# Designing a minibinder against a streptococcal amidase family protein

A tryptophan on a target strand meets the starting binder in two ways, offering its ring to a side chain and its backbone to a strand. The target is an N-acetylmuramoyl-L-alanine amidase family protein from an unclassified Streptococcus, and the binder has 90 residues.

Target sequence: MWYFHKADGSLATGWVKDGDTWYYLKDDGSMVTGWVKDGNVWYFLNSNGSMSTGWVKDGDTWYYLDPSGAMKENQWFEVSGKWYYVDSSGKLAVNTRVEGYLVNENGEWVS

Starting binder: SEEEKEEKALEKVKGLKIEIKGDEEPELELKLEPVPAEELLRIKRALMRRIRKKAEENGYRAMVSIDSFPEIEPNTIPLYVKAKLKPIEQ

Here is the predicted structure of the unmutated complex.
């Protein structure tokens, strides 16, 4: 279990940046892995504690985290020339029509 | 209402102008002045709603993407908006 200390010697809690990487620490100072909600925004911490960006698969469902680590919700977005949609829970829409647009089994807008 | 709070948060964003560019496949791209972290979600939701409304008023359906980026300075969250516009079929 990894801990961070502030300059005053106390344990760090909440968001901590080490180098170019963000971590999230519980109130007891222990490192979070998995989903965490901070305010009204979801984030995902990888198994090594680092904040994830981009695609995250949880079970059979895909989610997308923007460059700040914030989970996208209720919006379209573009990745590498393809457009995708996530619902209000952040879940990638697949094999369905969203706002009149068809997304395929990979979530890609096709028509 | 929460929508009223969201709109008020967006109204504080200075210099916001939503313009539709292009003639066949118009697009919209905005860079905003960085926003306070506590207003981030409200501004995103209000901005999404306003862009979709502006597009519909001009005969388009909008696919809107809003990215937030790591803070440049404390409580300053950069945002980037991209939208693809498609004519509403009739």
């Amino acid at each position: 279990m990894w801990y961070f200390h502030k300059a005053d010697g106390s344990l760090a809690t909440g968001w901590v940046k080490d180098g170019d990487t963000w971590y999230y620490l519980k109130d007891d100072g222990s490192m979070v892995t998995g989903w965490v909600k901070d305010g009204n925004v979801w984030y995902f911490l990888n198994s090594n504690g680092s904040m994830s960006t981009g695609w995250v698969k949880d079970g059979d469902t895909w989610y997308y985290l923007d460059p700040s680590g914030a989970m996208k919700e209720n919006q379209w977005f573009e990745v590498s020339g393809k457009w995708y949609y996530v619902d209000s829970s952040g879940k990638l829409a697949v094999n369905t029509r969203v706002e009149g647009y068809l997304v395929n089994e990979n979530g890609e807008w096709v028509s | 209402s929460e929508e009223e709070k969201e709109e008020k948060a967006l109204e504080k964003v200075k210099g916001l102008k939503i313009e539709i560019k292009g003639d066949e496949e118009p697009e919209l791209e905005l860079k905003l002045e960085p926003v306070p972290a506590e207003e981030l979600l409200r501004i995103k939701r209000a901005l999404m709603r306003r862009i979709r409304k502006k597009a519909e008023e001009n005969g388009y359906r909008a696919m809107v993407s809003i990215d937030s980026f790591p803070e440049i300075e404390p409580n300053t969250i950069p945002l980037y908006v991209k939208a693809k516009l498609k004519p509403i079929e009739q």

Structures and outcomes alike are computed rather than measured, with each effect drawn from a comparison of predicted interfaces. Every round makes substitutions in the running best binder and is judged against it.

## The aromatic patch and the binder's second strand

What happens with M to D at position 63, I to E at position 72 and K to I at position 82? M63 rests against the target's W76, W83, Y101 and W109, I72 has no lasting contact, and K82 meets target E78 and W83. The design ranks far lower, with no reliable binding pose. Lost aromatic packing or the lost salt bridge to E78 could each contribute.

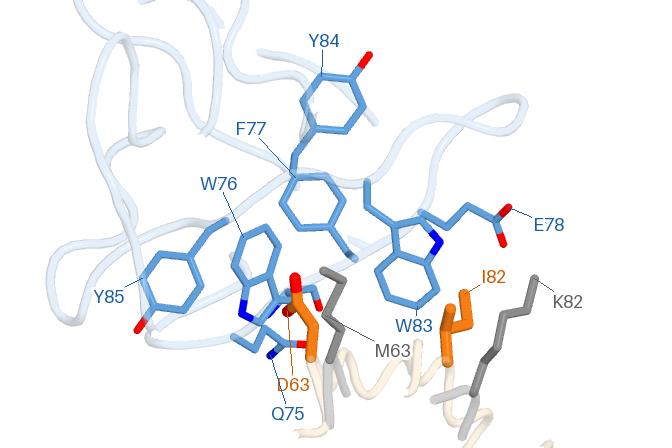
M to D at position 63 and K to I at position 82, overlaid on the earlier pose near target W76, E78 and W83, with old side chains gray, new ones orange and target residues blue. These views use one predicted model apiece and draw its polar contacts as dashes; only those that persist from model to model count as bonds in the text.

How does M to N at position 63 fare alone, where methionine lies against those aromatic rings? It is predicted to destabilize the complex greatly, and the binder's placement becomes uncertain. A short polar amide probably cannot cover the rings as a flexible, nonpolar methionine does.

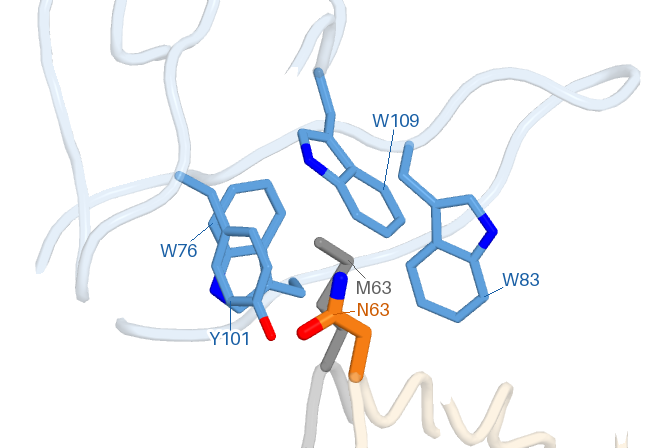
M to N at position 63, with target W76, W83, Y101 and W109.

What about M to A at position 48, R to H at position 61 and D to E at position 67? M48 touches target Q75, R61 meets target Y101 and the E99 backbone, and D67 forms a salt bridge with target K72. This combination ranks far lower and has no dependable pose. Shortening two side chains while lengthening another may spoil the fit, but their effects cannot be separated.

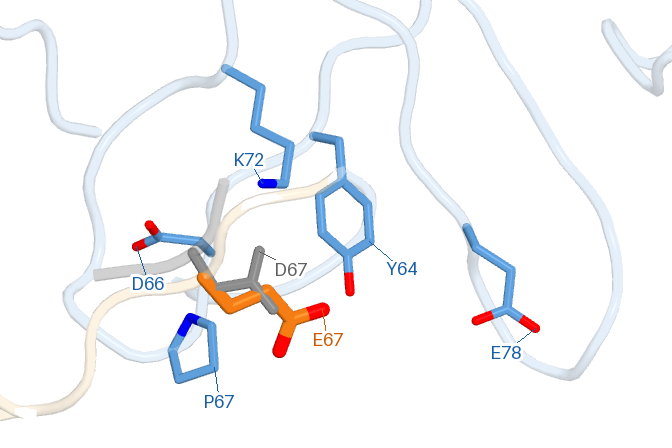
D to E at position 67, with target D66, P67 and K72.

What follows from L to A at position 41, A to M at position 62 and D to L at position 67? L41 touches target N40, A62 has no regular partner, and D67 sits against target D66 and P67 as well as K72. The ranking falls sharply, and no clear pose emerges. Leucine cannot form the salt bridge, though the other substitutions may also matter.

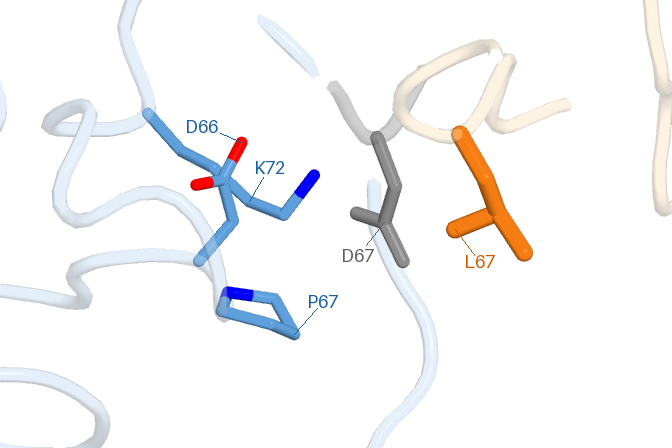
D to L at position 67, with target D66, P67 and K72.

What does M to D at position 63 do by itself at the target's aromatic patch? Strong destabilization is predicted, with no settled pose. As with asparagine, nonpolar contact is probably lost, and burying a charge would add to the cost.

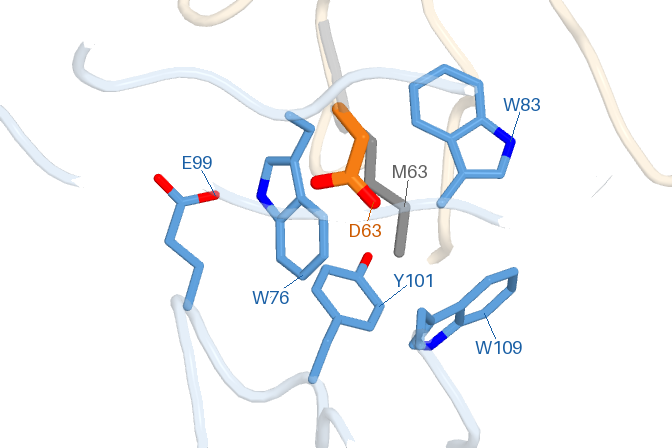
M to D at position 63, overlaid on the earlier pose near target W76, W83, Y101 and W109.

And D to M at position 67, where aspartate pairs with target K72 but also lies near the like charge of target D66? The design ranks far lower and cannot be placed with confidence. The salt bridge probably outweighs the repulsion, and the site may also prefer a short side chain.

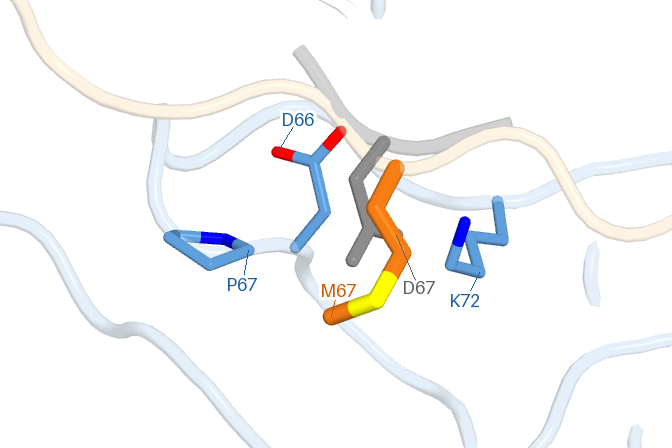
D to M at position 67, with target D66, P67 and K72.

What comes of I to E at position 66, whose backbone hydrogen bonds to target K72 and Q75? The complex is predicted to be much less stable, and its geometry is unresolved. Those backbone bonds do not explain the result, but isoleucine may help hold the strand in shape.

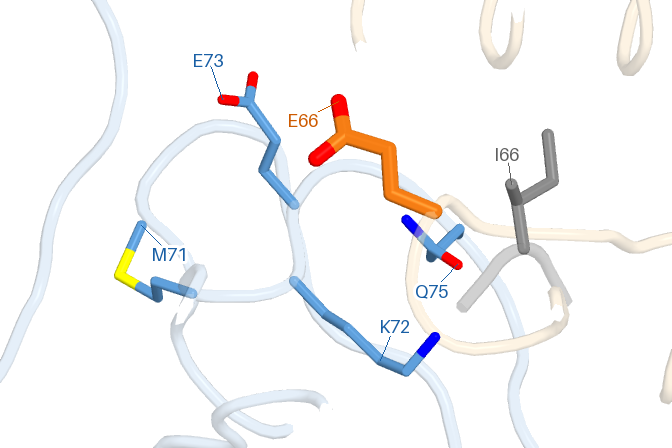
I to E at position 66, overlaid on the earlier pose near target K72, E73 and Q75.

## The binder's second helix and neighbouring strands

How does R to A at position 45 compare, given the arginine's salt bridge to target E73? The ranking is about level, and the starting design remains the running best. A45 makes no lasting contact. Binder L41 gains target V41, while binder S65, I66 and K82 lose contacts with target K72, Q75 and W83, respectively. The bridge seems to add little, perhaps because water competes for its charges.

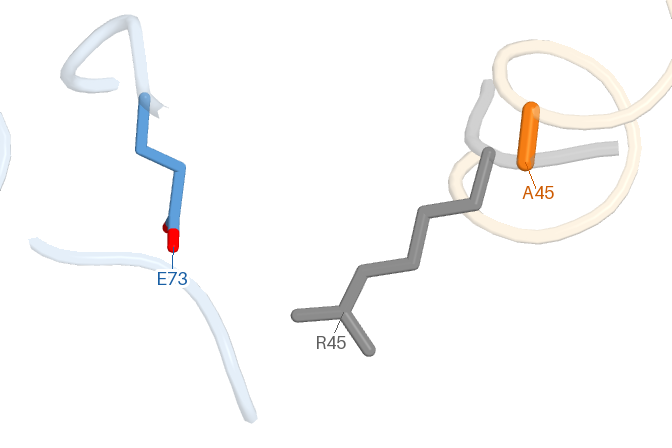
R to A at position 45, with target E73.

What about I to N at position 66, D to V at position 67 and K to I at position 82? I66 bonds through its backbone to target K72 and Q75, while D67 and K82 pair with target K72 and E78. The variant ranks far lower, without a trustworthy pose. Removing both salt bridges is a plausible cause, as is disturbing the strand.

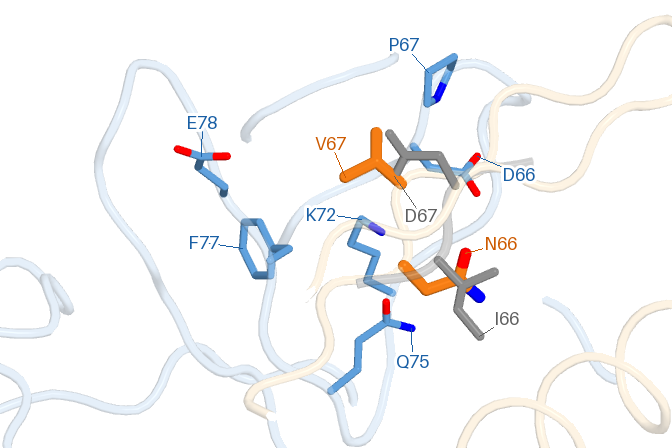
D to V at position 67 and I to N at position 66, overlaid on the earlier pose near target D66, P67, K72 and Q75.

What does V to A at position 64 do, where the binder's backbone pairs with that of target W76? It ranks higher and is carried forward. The pairing persists, and binder R52 gains a hydrogen bond to the backbone of target N74. The smaller side chain may let helix and strand settle differently.

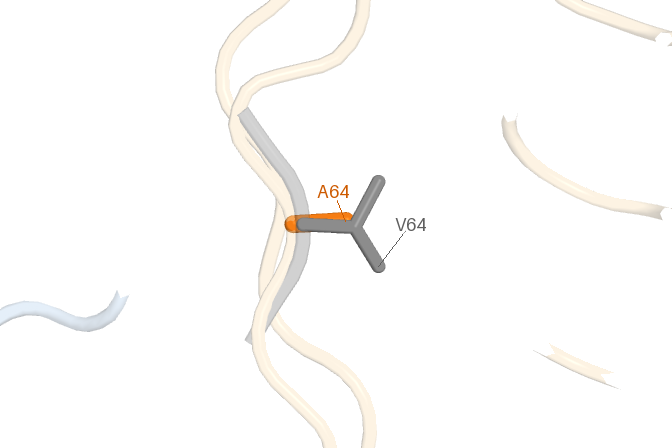
V to A at position 64, with no target residue near enough to draw.

And K to L at position 86, where lysine lies against target Y101 and W109? This is predicted to stabilize the complex, so L86 joins A64 in the running best. Leucine touches the same rings and probably suits them better because it brings nonpolar surface without a charge.

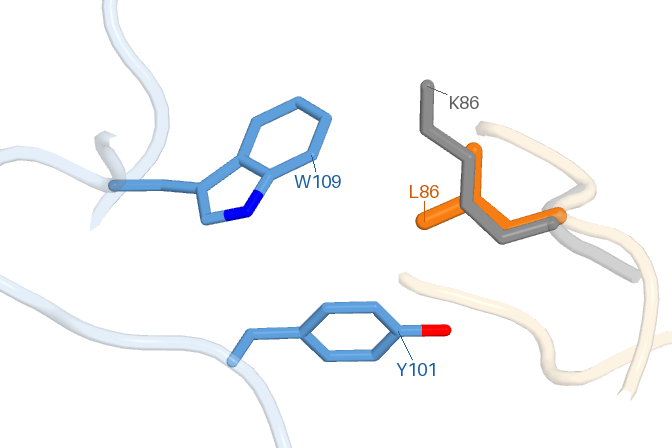
K to L at position 86, with target Y101 and W109.

What happens with R to M at position 52, F to L at position 69 and K to H at position 84? R52 bonds to the backbone of target N74, F69 rests on target P67, and K84 lies along target W83 and W109. The design ranks lower. L69 and H84 keep those partners, but M52 loses contact, and hydrogen bonds from binder A64 to target W76 and binder S65 to target K72 disappear. These losses may explain the drop, though no substitution is isolated.

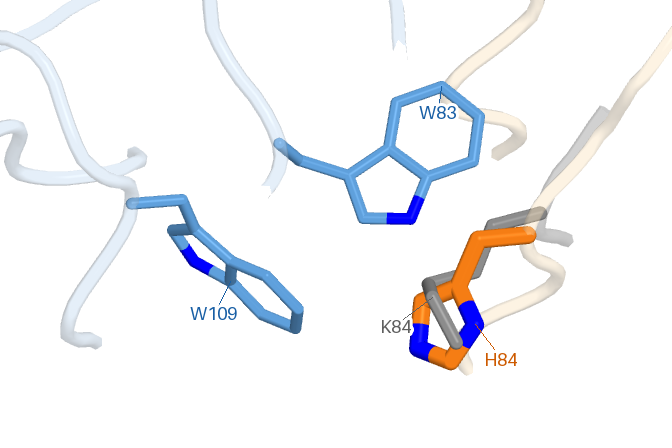
K to H at position 84, with target W83 and W109.

How does M to R at position 48 fare, where methionine leans on target Q75? The prediction is a less stable complex. R48 keeps Q75 and adds a salt bridge to target E73, while binder S65 trades target K72 for E78 and W83. Binder R52 and A64 lose their bonds to the target backbone, which may outweigh the gains.

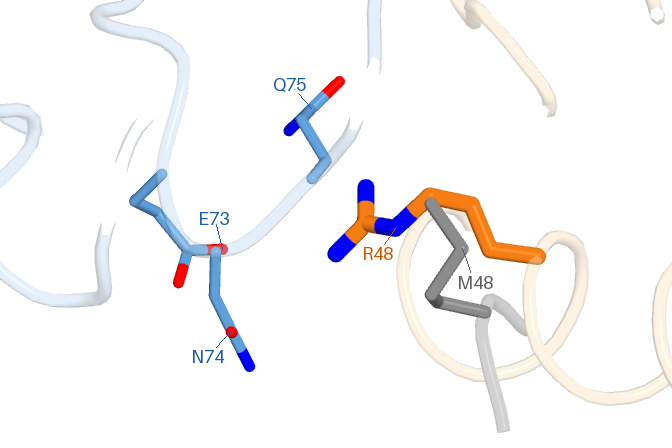
M to R at position 48, with target E73, N74 and Q75.

## The target's loops

What comes of F to D at position 69, where the ring rests on target P67? It ranks far lower. D69 only grazes target S68, and binder S65 loses its bond to target K72. Aromatic rings stack well on proline, and a small charged group is probably a poor replacement.

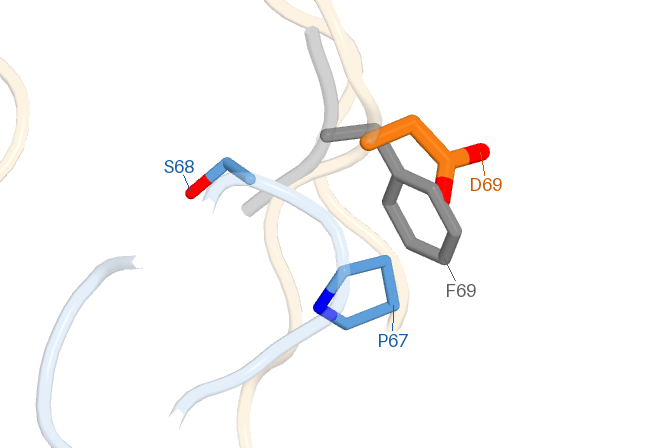
F to D at position 69, with target P67 and S68.

And F to R at position 69, at the same proline contact? This too is predicted to destabilize the complex greatly. R69 merely brushes target P67 and S68. Binder R52 gains a salt bridge to target E99, and binder D67 stops packing against target D66. With either charge faring poorly, the position appears to need nonpolar packing.

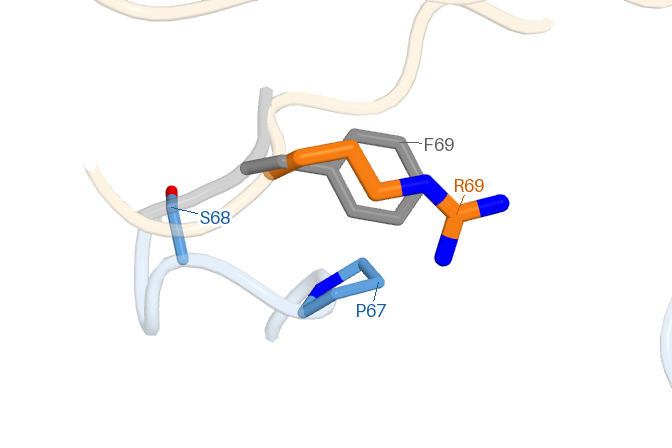
F to R at position 69, with target P67 and S68.

What follows from A to P at position 37, M to R at position 48 and A to V at position 64? A37 has no regular partner, M48 touches target Q75, and A64 pairs with the backbone of target W76. The design ranks far higher and becomes the running best. P37 meets target V41, and binder E38 now touches target G39 and hydrogen bonds to N40. R48 keeps Q75, while V64 only skims target W76 and W83. Binder L41, R52 and S65 lose contacts with target N40, N74 and K72, respectively. Since R48 and V64 each ranked below their alternatives earlier, the new contacts around P37 are a plausible source of the gain, but proline is never tested alone.

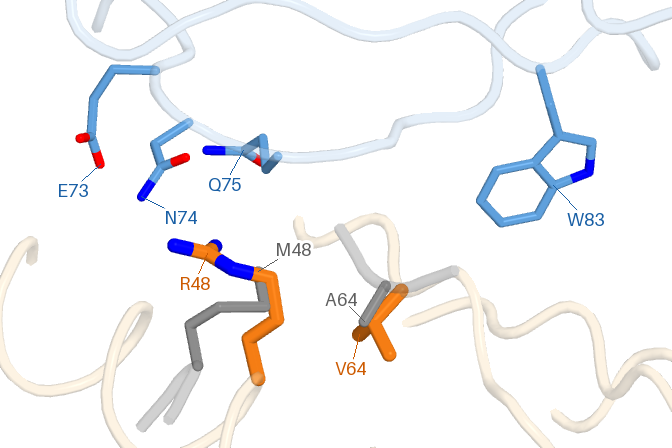
M to R at position 48 and A to V at position 64, with target E73, N74, Q75 and W83.

## The whole interface

That design is the overall best and ranks far above the start, with a confidently predicted interface. It carries P37, R48 and L86, with position 64 back to valine.

Final binder: SEEEKEEKALEKVKGLKIEIKGDEEPELELKLEPVPPEELLRIKRALRRRIRKKAEENGYRAMVSIDSFPEIEPNTIPLYVKAKLLPIEQ

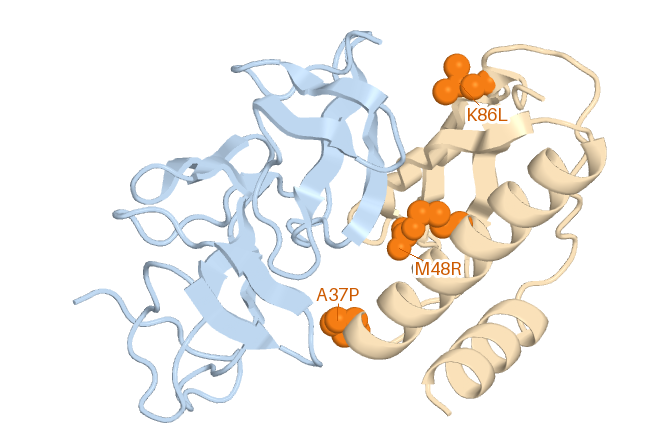
The final complex, with the target pale blue, the binder pale orange and side chains that differ from the start as orange spheres.

The predictions favor nonpolar side chains on the target's aromatic patch, namely methionine at binder position 63 and leucine at 86. Along the binder's second strand, they favor isoleucine at 66, aspartate at 67 facing target K72, and phenylalanine at 69 against target P67. On the helix, P37 and R48 are favored in combination with V64, with contact extending to target G39, N40 and V41, while the salt bridge from binder R45 appears dispensable. The predictions argue against short polar residues at 63, a charge at 66 or 69, and giving up the aspartate at 67.